Target, a barstar family protein from an unclassified Sphingobacterium: MKKEIIIDGFAIHNKKSLFEEINRAFMSEEDWEIGESLDAINDILYGGVGTIKGNEPIRLVWKNFEANSELFGLEFTANYYKEKLMHPEVFDTENIQTLLDQLANGKGQTYMDIISEIIAEHPNIELVKA

Starting antibody Fv, numbered sequentially along each chain: VH: QVQLVQSGAEVKKPGSSVKVSCKASGYNITYYQIHWVRQAPGQGLEWMGWILPFFDNKQYNEKFKGRVTITADKSTSTAYMELSSLRSEDTAVYYCAREYLYFDYWGQGTTVTVSS VL: DIQMTQSPSSLSASVGDRVTITCKASQNIGKKLAWYQQKPGKAPKSLISSASTLQSGVPSRFSGSGSGTDFTLTISSLQPEDFATYFCQQYYSALDTFGQGTKVEIK

The predicted pose of the binder on its target:
Amino acid sequence: MKKEIIIDGFAIHNKKSLFEEINRAFMSEEDWEIGESLDAINDILYGGVGTIKGNEPIRLVWKNFEANSELFGLEFTANYYKEKLMHPEVFDTENIQTLLDQLANGKGQTYMDIISEIIAEHPNIELVKA
Amino acid sequence: QVQLVQSGAEVKKPGSSVKVSCKASGYNITYYQIHWVRQAPGQGLEWMGWILPFFDNKQYNEKFKGRVTITADKSTSTAYMELSSLRSEDTAVYYCAREYLYFDYWGQGTTVTVSS
Amino acid sequence: DIQMTQSPSSLSASVGDRVTITCKASQNIGKKLAWYQQKPGKAPKSLISSASTLQSGVPSRFSGSGSGTDFTLTISSLQPEDFATYFCQQYYSALDTFGQGTKVEIK
């Protein structure tokens, strides 16, 4: 029987509540929380921290996935990159501009597409979009 | 449920224009590409172009760039394709389709007949 | 433009036959390829995306494979409802293109 982890997408309204729900679902056994980054999500899924242990088979149920995909969709992702472009001392703005241009041509990934791809890179995890 | 409903069949004279509508329901057209694809009788599918309304960004097949205009009205959830200077070889069924990675939803098609 | 070439343009087969349709791209498109089924008088229907991912409700007798420039759609055991025209489509570039289609006729 696969371990089941539930992401309650009905509780997710913005980036902050997304990471609050991720921390609730994956980090409840820890006395600390991950930061609000895509790399942190990948680290949790790798099994080094939180409730996932090694390569154990996981059934990850993401409730309200379609609405969350729209929430972290094109507009969110465009604004996410535009904010990074204002900080060239921190971010590679040439690369960020390329990502934004790809998004404008319908060939880029939204923020939720990137999260889905991160999950897909872990073959022990079955994502169920509910 | 996502649905694309197109305007009805049209009969046009050579040299005129046609404007086909595609009304979307069940999702927000602002955030998805809408493509136009046509199919002449007995022929394959021919991509005409797309619009991504959020950016008001468009691409056209070079074959049609001088004659095709694709627009969207976010307030009515409706996309439009206008083809001008019609010729008999423009007789075809015209489809709108939503793209999310691939064409996941298609309109029912609009038959345009160009004859003298 | 990325040219998509399908083979064959048509074929005839019997119920139960294994049918293979190929699609070749003029340049590397990774796995950004979809397959569609179209019956007469109907809009196309998506069968496969990302070269090999079956769409919901598509029978398991359909499968797709390939990456780069060479792609294959296979129907493992042809059924009477499978006679139709099949199209491949690349969505790698902003200028989408289709193969010319393959008409599958049942003997």

All structures and outcomes here are computed predictions, and none has been confirmed by experiment.

## Candidate 1: heavy N57A

Heavy N57, in CDR-H2, hydrogen-bonds to target N105 and the backbone of target A104. With N57A, the antibody is likely a poorer binder than the running best, here the starting design. The model cannot place the mutant reliably. Alanine has no side-chain amide, so losing those bonds is the probable cost.

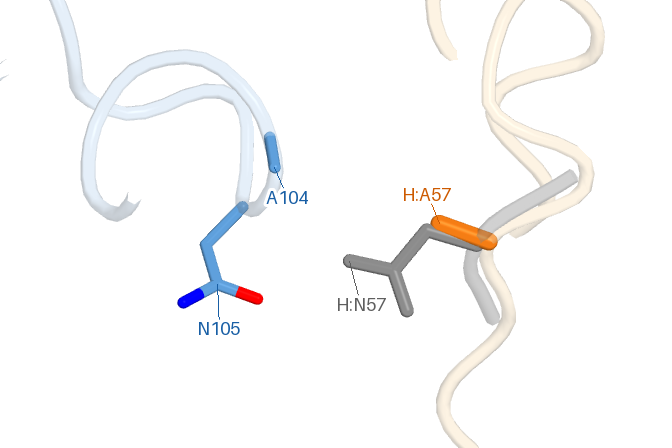
Heavy N57A, overlaid on the earlier pose near target A104 and N105, with the old side chain gray, the new one orange and target residues blue. Throughout, dashed lines are the polar contacts of just the one model drawn; the text follows the consensus of the predictions, so the two can differ.

## Candidate 2: heavy F55R, light Y92H

Heavy F55, in CDR-H2, rests against target L74, L103 and A104, while light Y92, in CDR-L3, only grazes target K107. The model suggests that the pair leaves affinity far lower than before. No dependable pose emerges. A charge on that hydrophobic patch is a plausible cause, but the mutations cannot be separated.

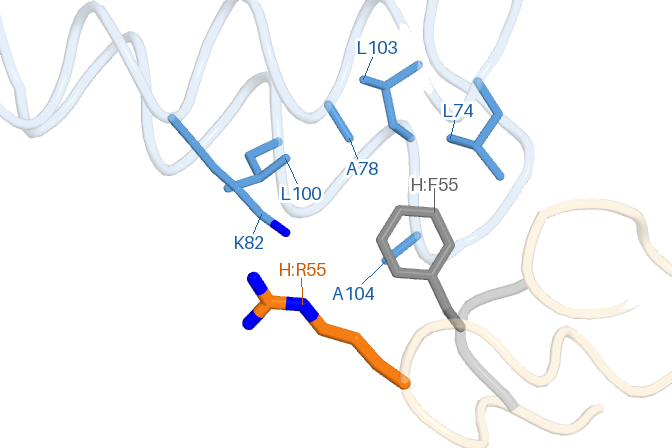
Heavy F55R near target L74, L103 and A104.

## Candidate 3: heavy F54V, heavy F55Y

Heavy F54 lies against target L74 and E75, beside F55 on its hydrophobic patch. Together, F54V and F55Y are a large loss for predicted binding, and the new contacts are uncertain. Valine offers less packing surface, and tyrosine brings a hydroxyl that is costly to bury unpaired. Either could be responsible.

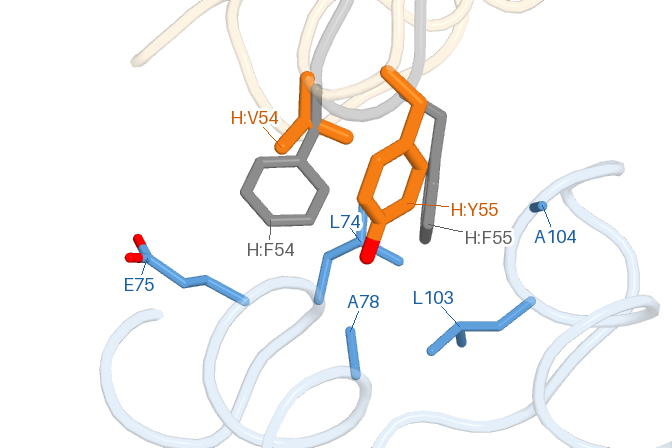
Heavy F54V and F55Y, overlaid on the earlier pose near target L74, E75 and L103.

## Candidate 4: heavy F55S

This single mutation replaces the ring covering target L74, L103 and A104 with a small polar group. Per the model, binding moves sharply downward from the running best. The pose is unreliable, but the loss belongs to this position alone, which suggests the patch needs a large nonpolar partner.

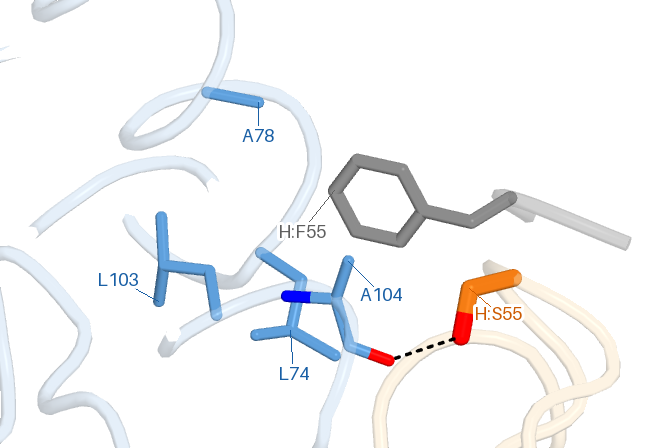
Heavy F55S near target L74, L103 and A104.

## Candidate 5: heavy W50P, heavy L52H

In CDR-H2, heavy W50 leans on target N105, and heavy L52 on target L74 and A104. Versus the running best, the double mutant is predicted to bind worse. Its placement is uncertain. Proline removes a broad ring and may distort the strand, while histidine brings polarity to a nonpolar contact.

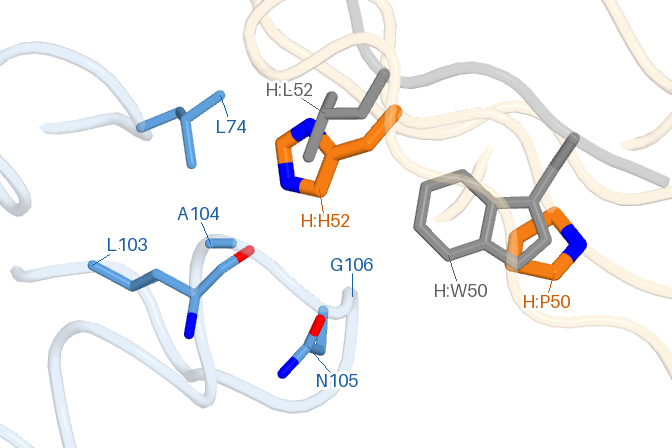
Heavy W50P and L52H near target L74, A104 and N105.

## Candidate 6: heavy T30L, heavy Y31N

In CDR-H1, heavy T30 has no stable contact, while heavy Y31 lies against target L74 and E75 and hydrogen-bonds to the latter. Introducing T30L and Y31N is expected to raise binding, and this becomes the running best.

Heavy L30 only brushes target L74 and E75. Heavy N31 hydrogen-bonds to the backbone of target E70, L74 and E75 and to the E70 side chain, and nestles against E70, G73 and L74. Heavy N28 gains hydrogen bonds to target E70 and E75, and heavy Y32 to E70. Meanwhile, heavy Q33 loses its bond to the target N105 backbone, and heavy E99 and light D96 lose their salt bridges to target K107. A closer polar fit along CDR-H1 seems to outweigh these losses, though neither mutation can take sole credit.

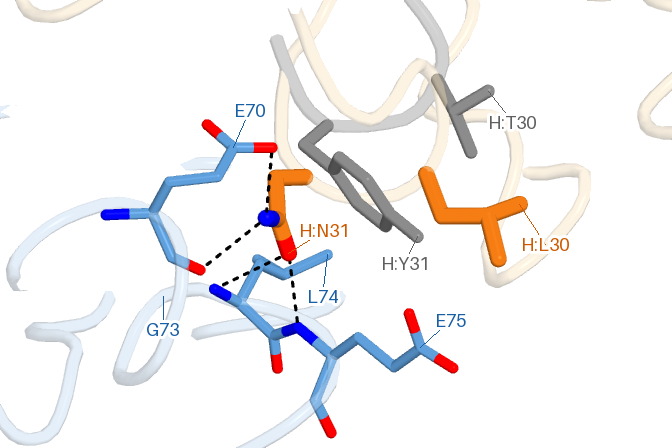
Heavy T30L and Y31N near target E70, G73, L74 and E75.

## Candidate 7: heavy L52M

Heavy L52 contacts target L74 and A104. With L52M, the antibody is likely a better binder than the running best, and the mutation is carried forward. Methionine keeps only the L74 contact; heavy L30 now settles against target E75, and heavy N31 no longer packs against L74. These contacts do not clearly explain the gain, though a flexible nonpolar chain may fit more easily.

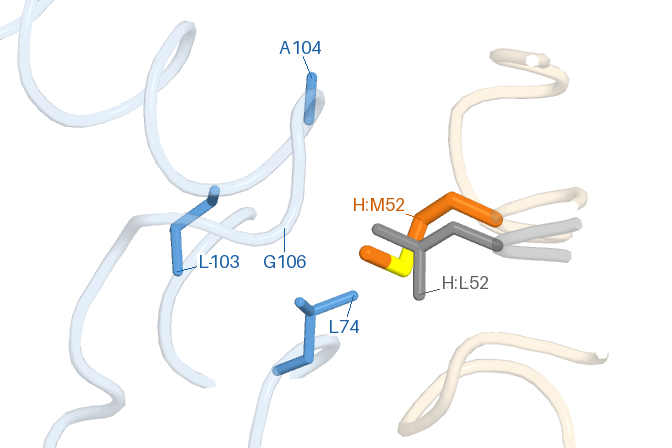
Heavy L52M near target L74 and A104.

## Candidate 8: heavy Y27I, heavy F55Y

Heavy Y27, in CDR-H1, just reaches target E70. Heavy F55 now covers target L74, A78, L100, L103 and A104. The model suggests that these mutations leave affinity much lower than before, with no trustworthy pose. Both candidates carrying F55Y fare badly, which casts suspicion on the hydroxyl, but Y27I could also disturb its own loop.

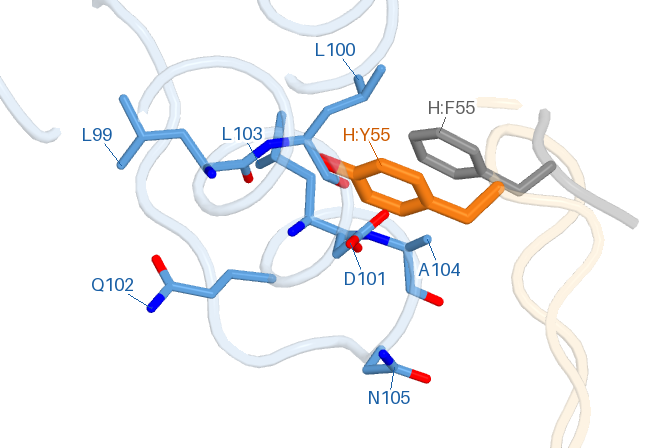
Heavy F55Y, overlaid on the earlier pose near target L100, L103 and A104.

## Candidate 9: heavy Y32R, heavy N57D

Heavy Y32 rests on target E70 and hydrogen-bonds to it; heavy N57 bonds to target N105 and the A104 backbone. The pair is a major loss for computed binding. The model finds no convincing arrangement. Arginine might complement E70 in charge but lacks tyrosine's shape, and aspartate, unlike asparagine, cannot donate a hydrogen bond to a backbone carbonyl.

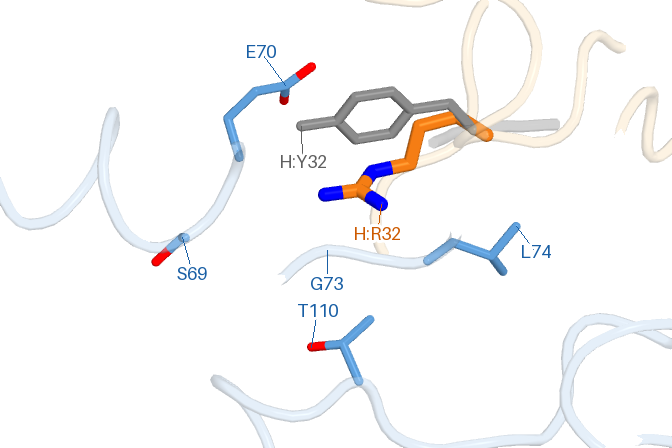
Heavy Y32R, overlaid on the earlier pose near target E70, G73 and L74.

## Candidate 10: heavy Y32K, heavy N57L

The same positions change, heavy Y32 facing target E70 and heavy N57 facing target A104 and N105. Per the model, binding falls steeply relative to the running best. The new contacts are unresolved. Leucine is about asparagine's size but cannot hydrogen-bond through its side chain, and lysine gives up the ring, so both may contribute.

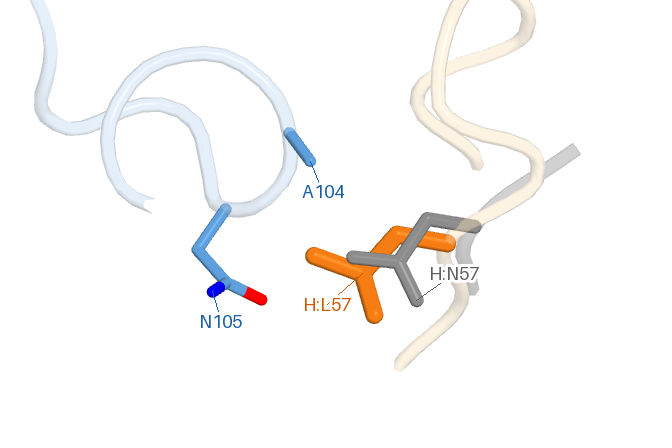
Heavy N57L, overlaid on the earlier pose near target A104 and N105.

## Candidate 11: light Y92K

Light Y92 has no lasting contact with the target in the running best. Versus that design, Y92K is predicted to bind about equally well, and it is not kept. Lysine makes no lasting contact either, so the position probably lies outside the working interface.

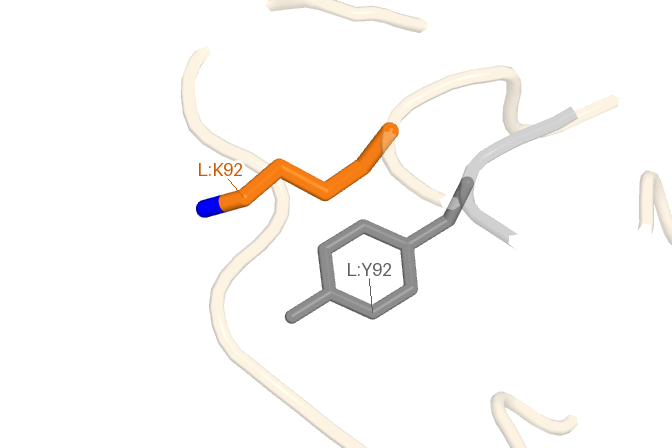
Light Y92K, with no target residue close enough to draw.

## Candidate 12: heavy F55Q

Heavy F55 spans target L74, A78, L100, L103 and A104. Introducing F55Q is expected to lower binding greatly. No reliable pose is found. Glutamine is longer than serine and also fares badly, so reach alone appears insufficient on this nonpolar surface.

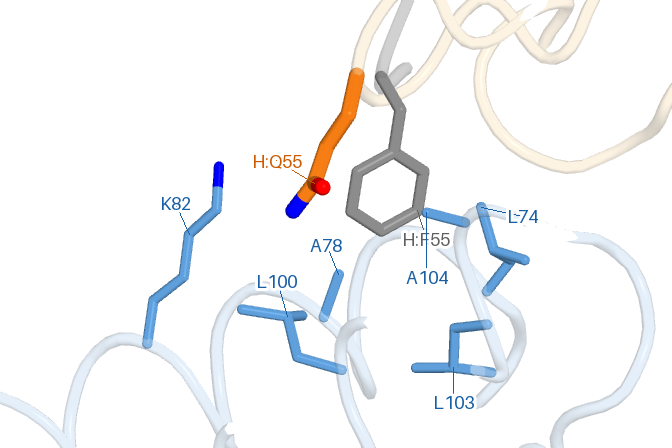
Heavy F55Q, overlaid on the earlier pose near target L74, A78, L100 and L103.

## Candidate 13: light Y91F, light A94T

In CDR-L3, light Y91 currently has no stable contact, and light A94 only skims target N105 and K107. With both mutations, the antibody is likely a better binder, and it becomes the running best. The light F91 backbone hydrogen-bonds to target K107, light T94 packs against that lysine, and heavy Q33 regains its bond to the target N105 backbone. The pair may seat the loop better around K107, though their separate shares are unknown.

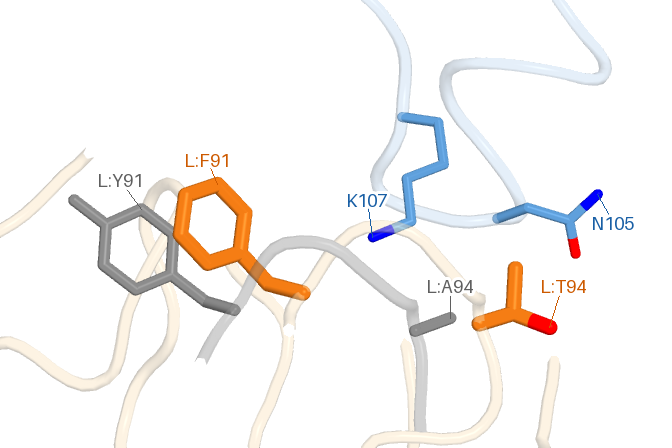
Light Y91F and A94T near target N105 and K107.

## Candidate 14: heavy N31Y

Heavy N31 sits against target G73 and hydrogen-bonds to target E70 and the backbone of E70, L74 and E75; N31Y restores the starting residue. The model suggests this leaves affinity far lower than before. The pose becomes uncertain. Asparagine therefore matters in the current design, probably because a compact amide reaches backbone groups that a bulky ring cannot.

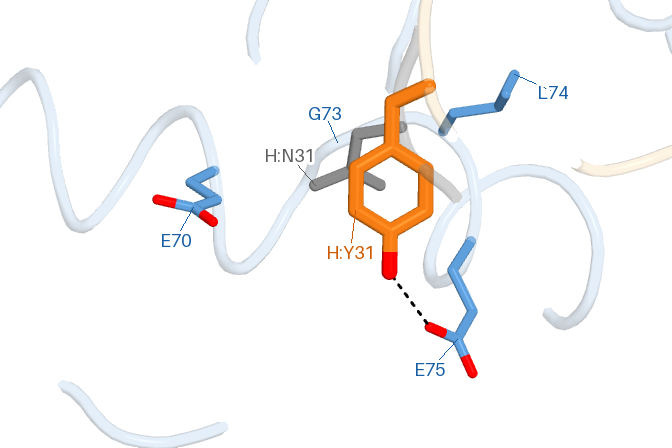
Heavy N31Y near target E70, G73, L74 and E75.

## Candidate 15: heavy N57D, light F91G

Heavy N57 bonds to target N105 and the A104 backbone, and light F91 bonds through its backbone to target K107. The pair is a large loss for predicted binding. Heavy D57 loses its hydrogen bonds and merely grazes A104, while light G91 keeps the backbone bond. Heavy F55 loses contact with target A78, and light T94 with K107. The missing amide is a likely cause, although glycine may also loosen CDR-L3.

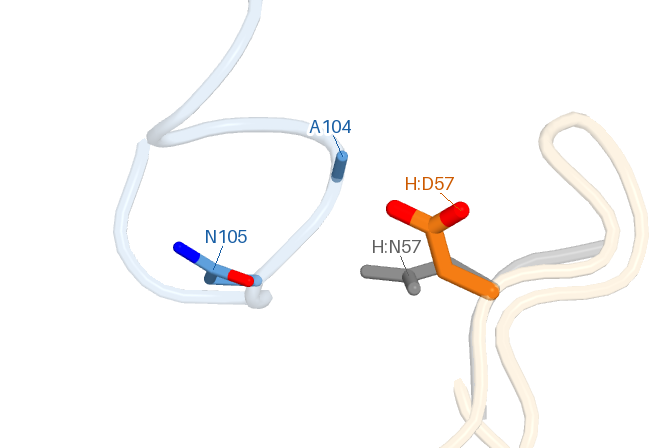
Heavy N57D near target A104 and N105.

## Candidate 16: heavy Y32R, heavy F55R

Heavy Y32 packs and hydrogen-bonds at target E70, and heavy F55 covers the patch around target L74 and L103. Per the model, binding moves far downward from the running best. There is no credible pose to inspect. The hydrophobic patch probably suits arginine poorly, but neither mutation is tested alone.

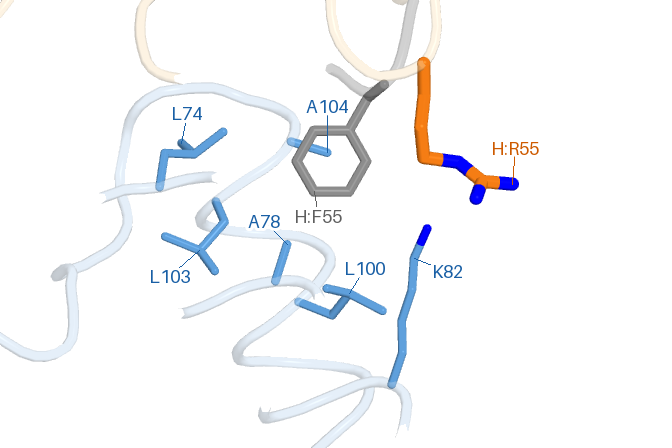
Heavy F55R, overlaid on the earlier pose near target L74, L100 and L103.

## The overall best

Candidate 13 is the overall best, carrying heavy T30L, Y31N and L52M with light Y91F and A94T. It is predicted to bind far better than the start, with moderate confidence in the modelled interface.

Final sequence: VH: QVQLVQSGAEVKKPGSSVKVSCKASGYNILNYQIHWVRQAPGQGLEWMGWIMPFFDNKQYNEKFKGRVTITADKSTSTAYMELSSLRSEDTAVYYCAREYLYFDYWGQGTTVTVSS VL: DIQMTQSPSSLSASVGDRVTITCKASQNIGKKLAWYQQKPGKAPKSLISSASTLQSGVPSRFSGSGSGTDFTLTISSLQPEDFATYFCQQFYSTLDTFGQGTKVEIK

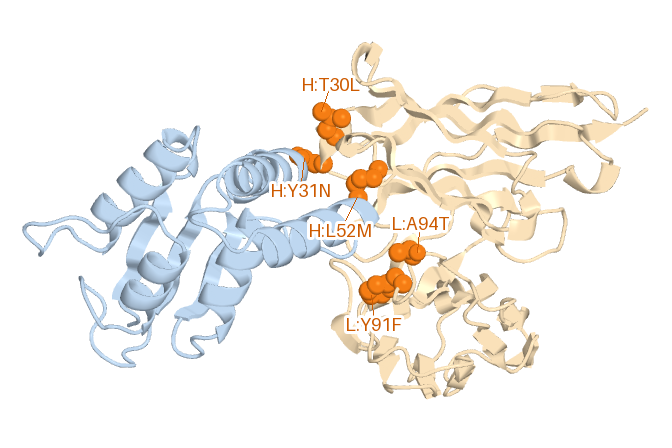
The final complex, with the target pale blue, the binder pale orange and side chains that differ from the start as orange spheres.

## What this target wants

The predictions favor phenylalanine at heavy 55, over the hydrophobic patch of target L74, A78, L100, L103 and A104, with nonpolar support from heavy F54 and M52. They also favor asparagines on either side: heavy N31 against the target backbone at E70, L74 and E75, and heavy N57 at target A104 and N105.

The preferred design also keeps heavy Y32 on target E70, heavy W50 on target N105 and heavy Y100 on target D113. It meets target K107 with the backbone of light F91 and S93 and the side chain of light T94, while light 92 tolerates lysine.

The predictions argue against polar or charged residues at heavy 55, tyrosine at heavy 31 and losing the amide at heavy 57. Tyrosine at heavy 55 and positive charge at heavy 32 also look unpromising, though both appear only alongside other mutations.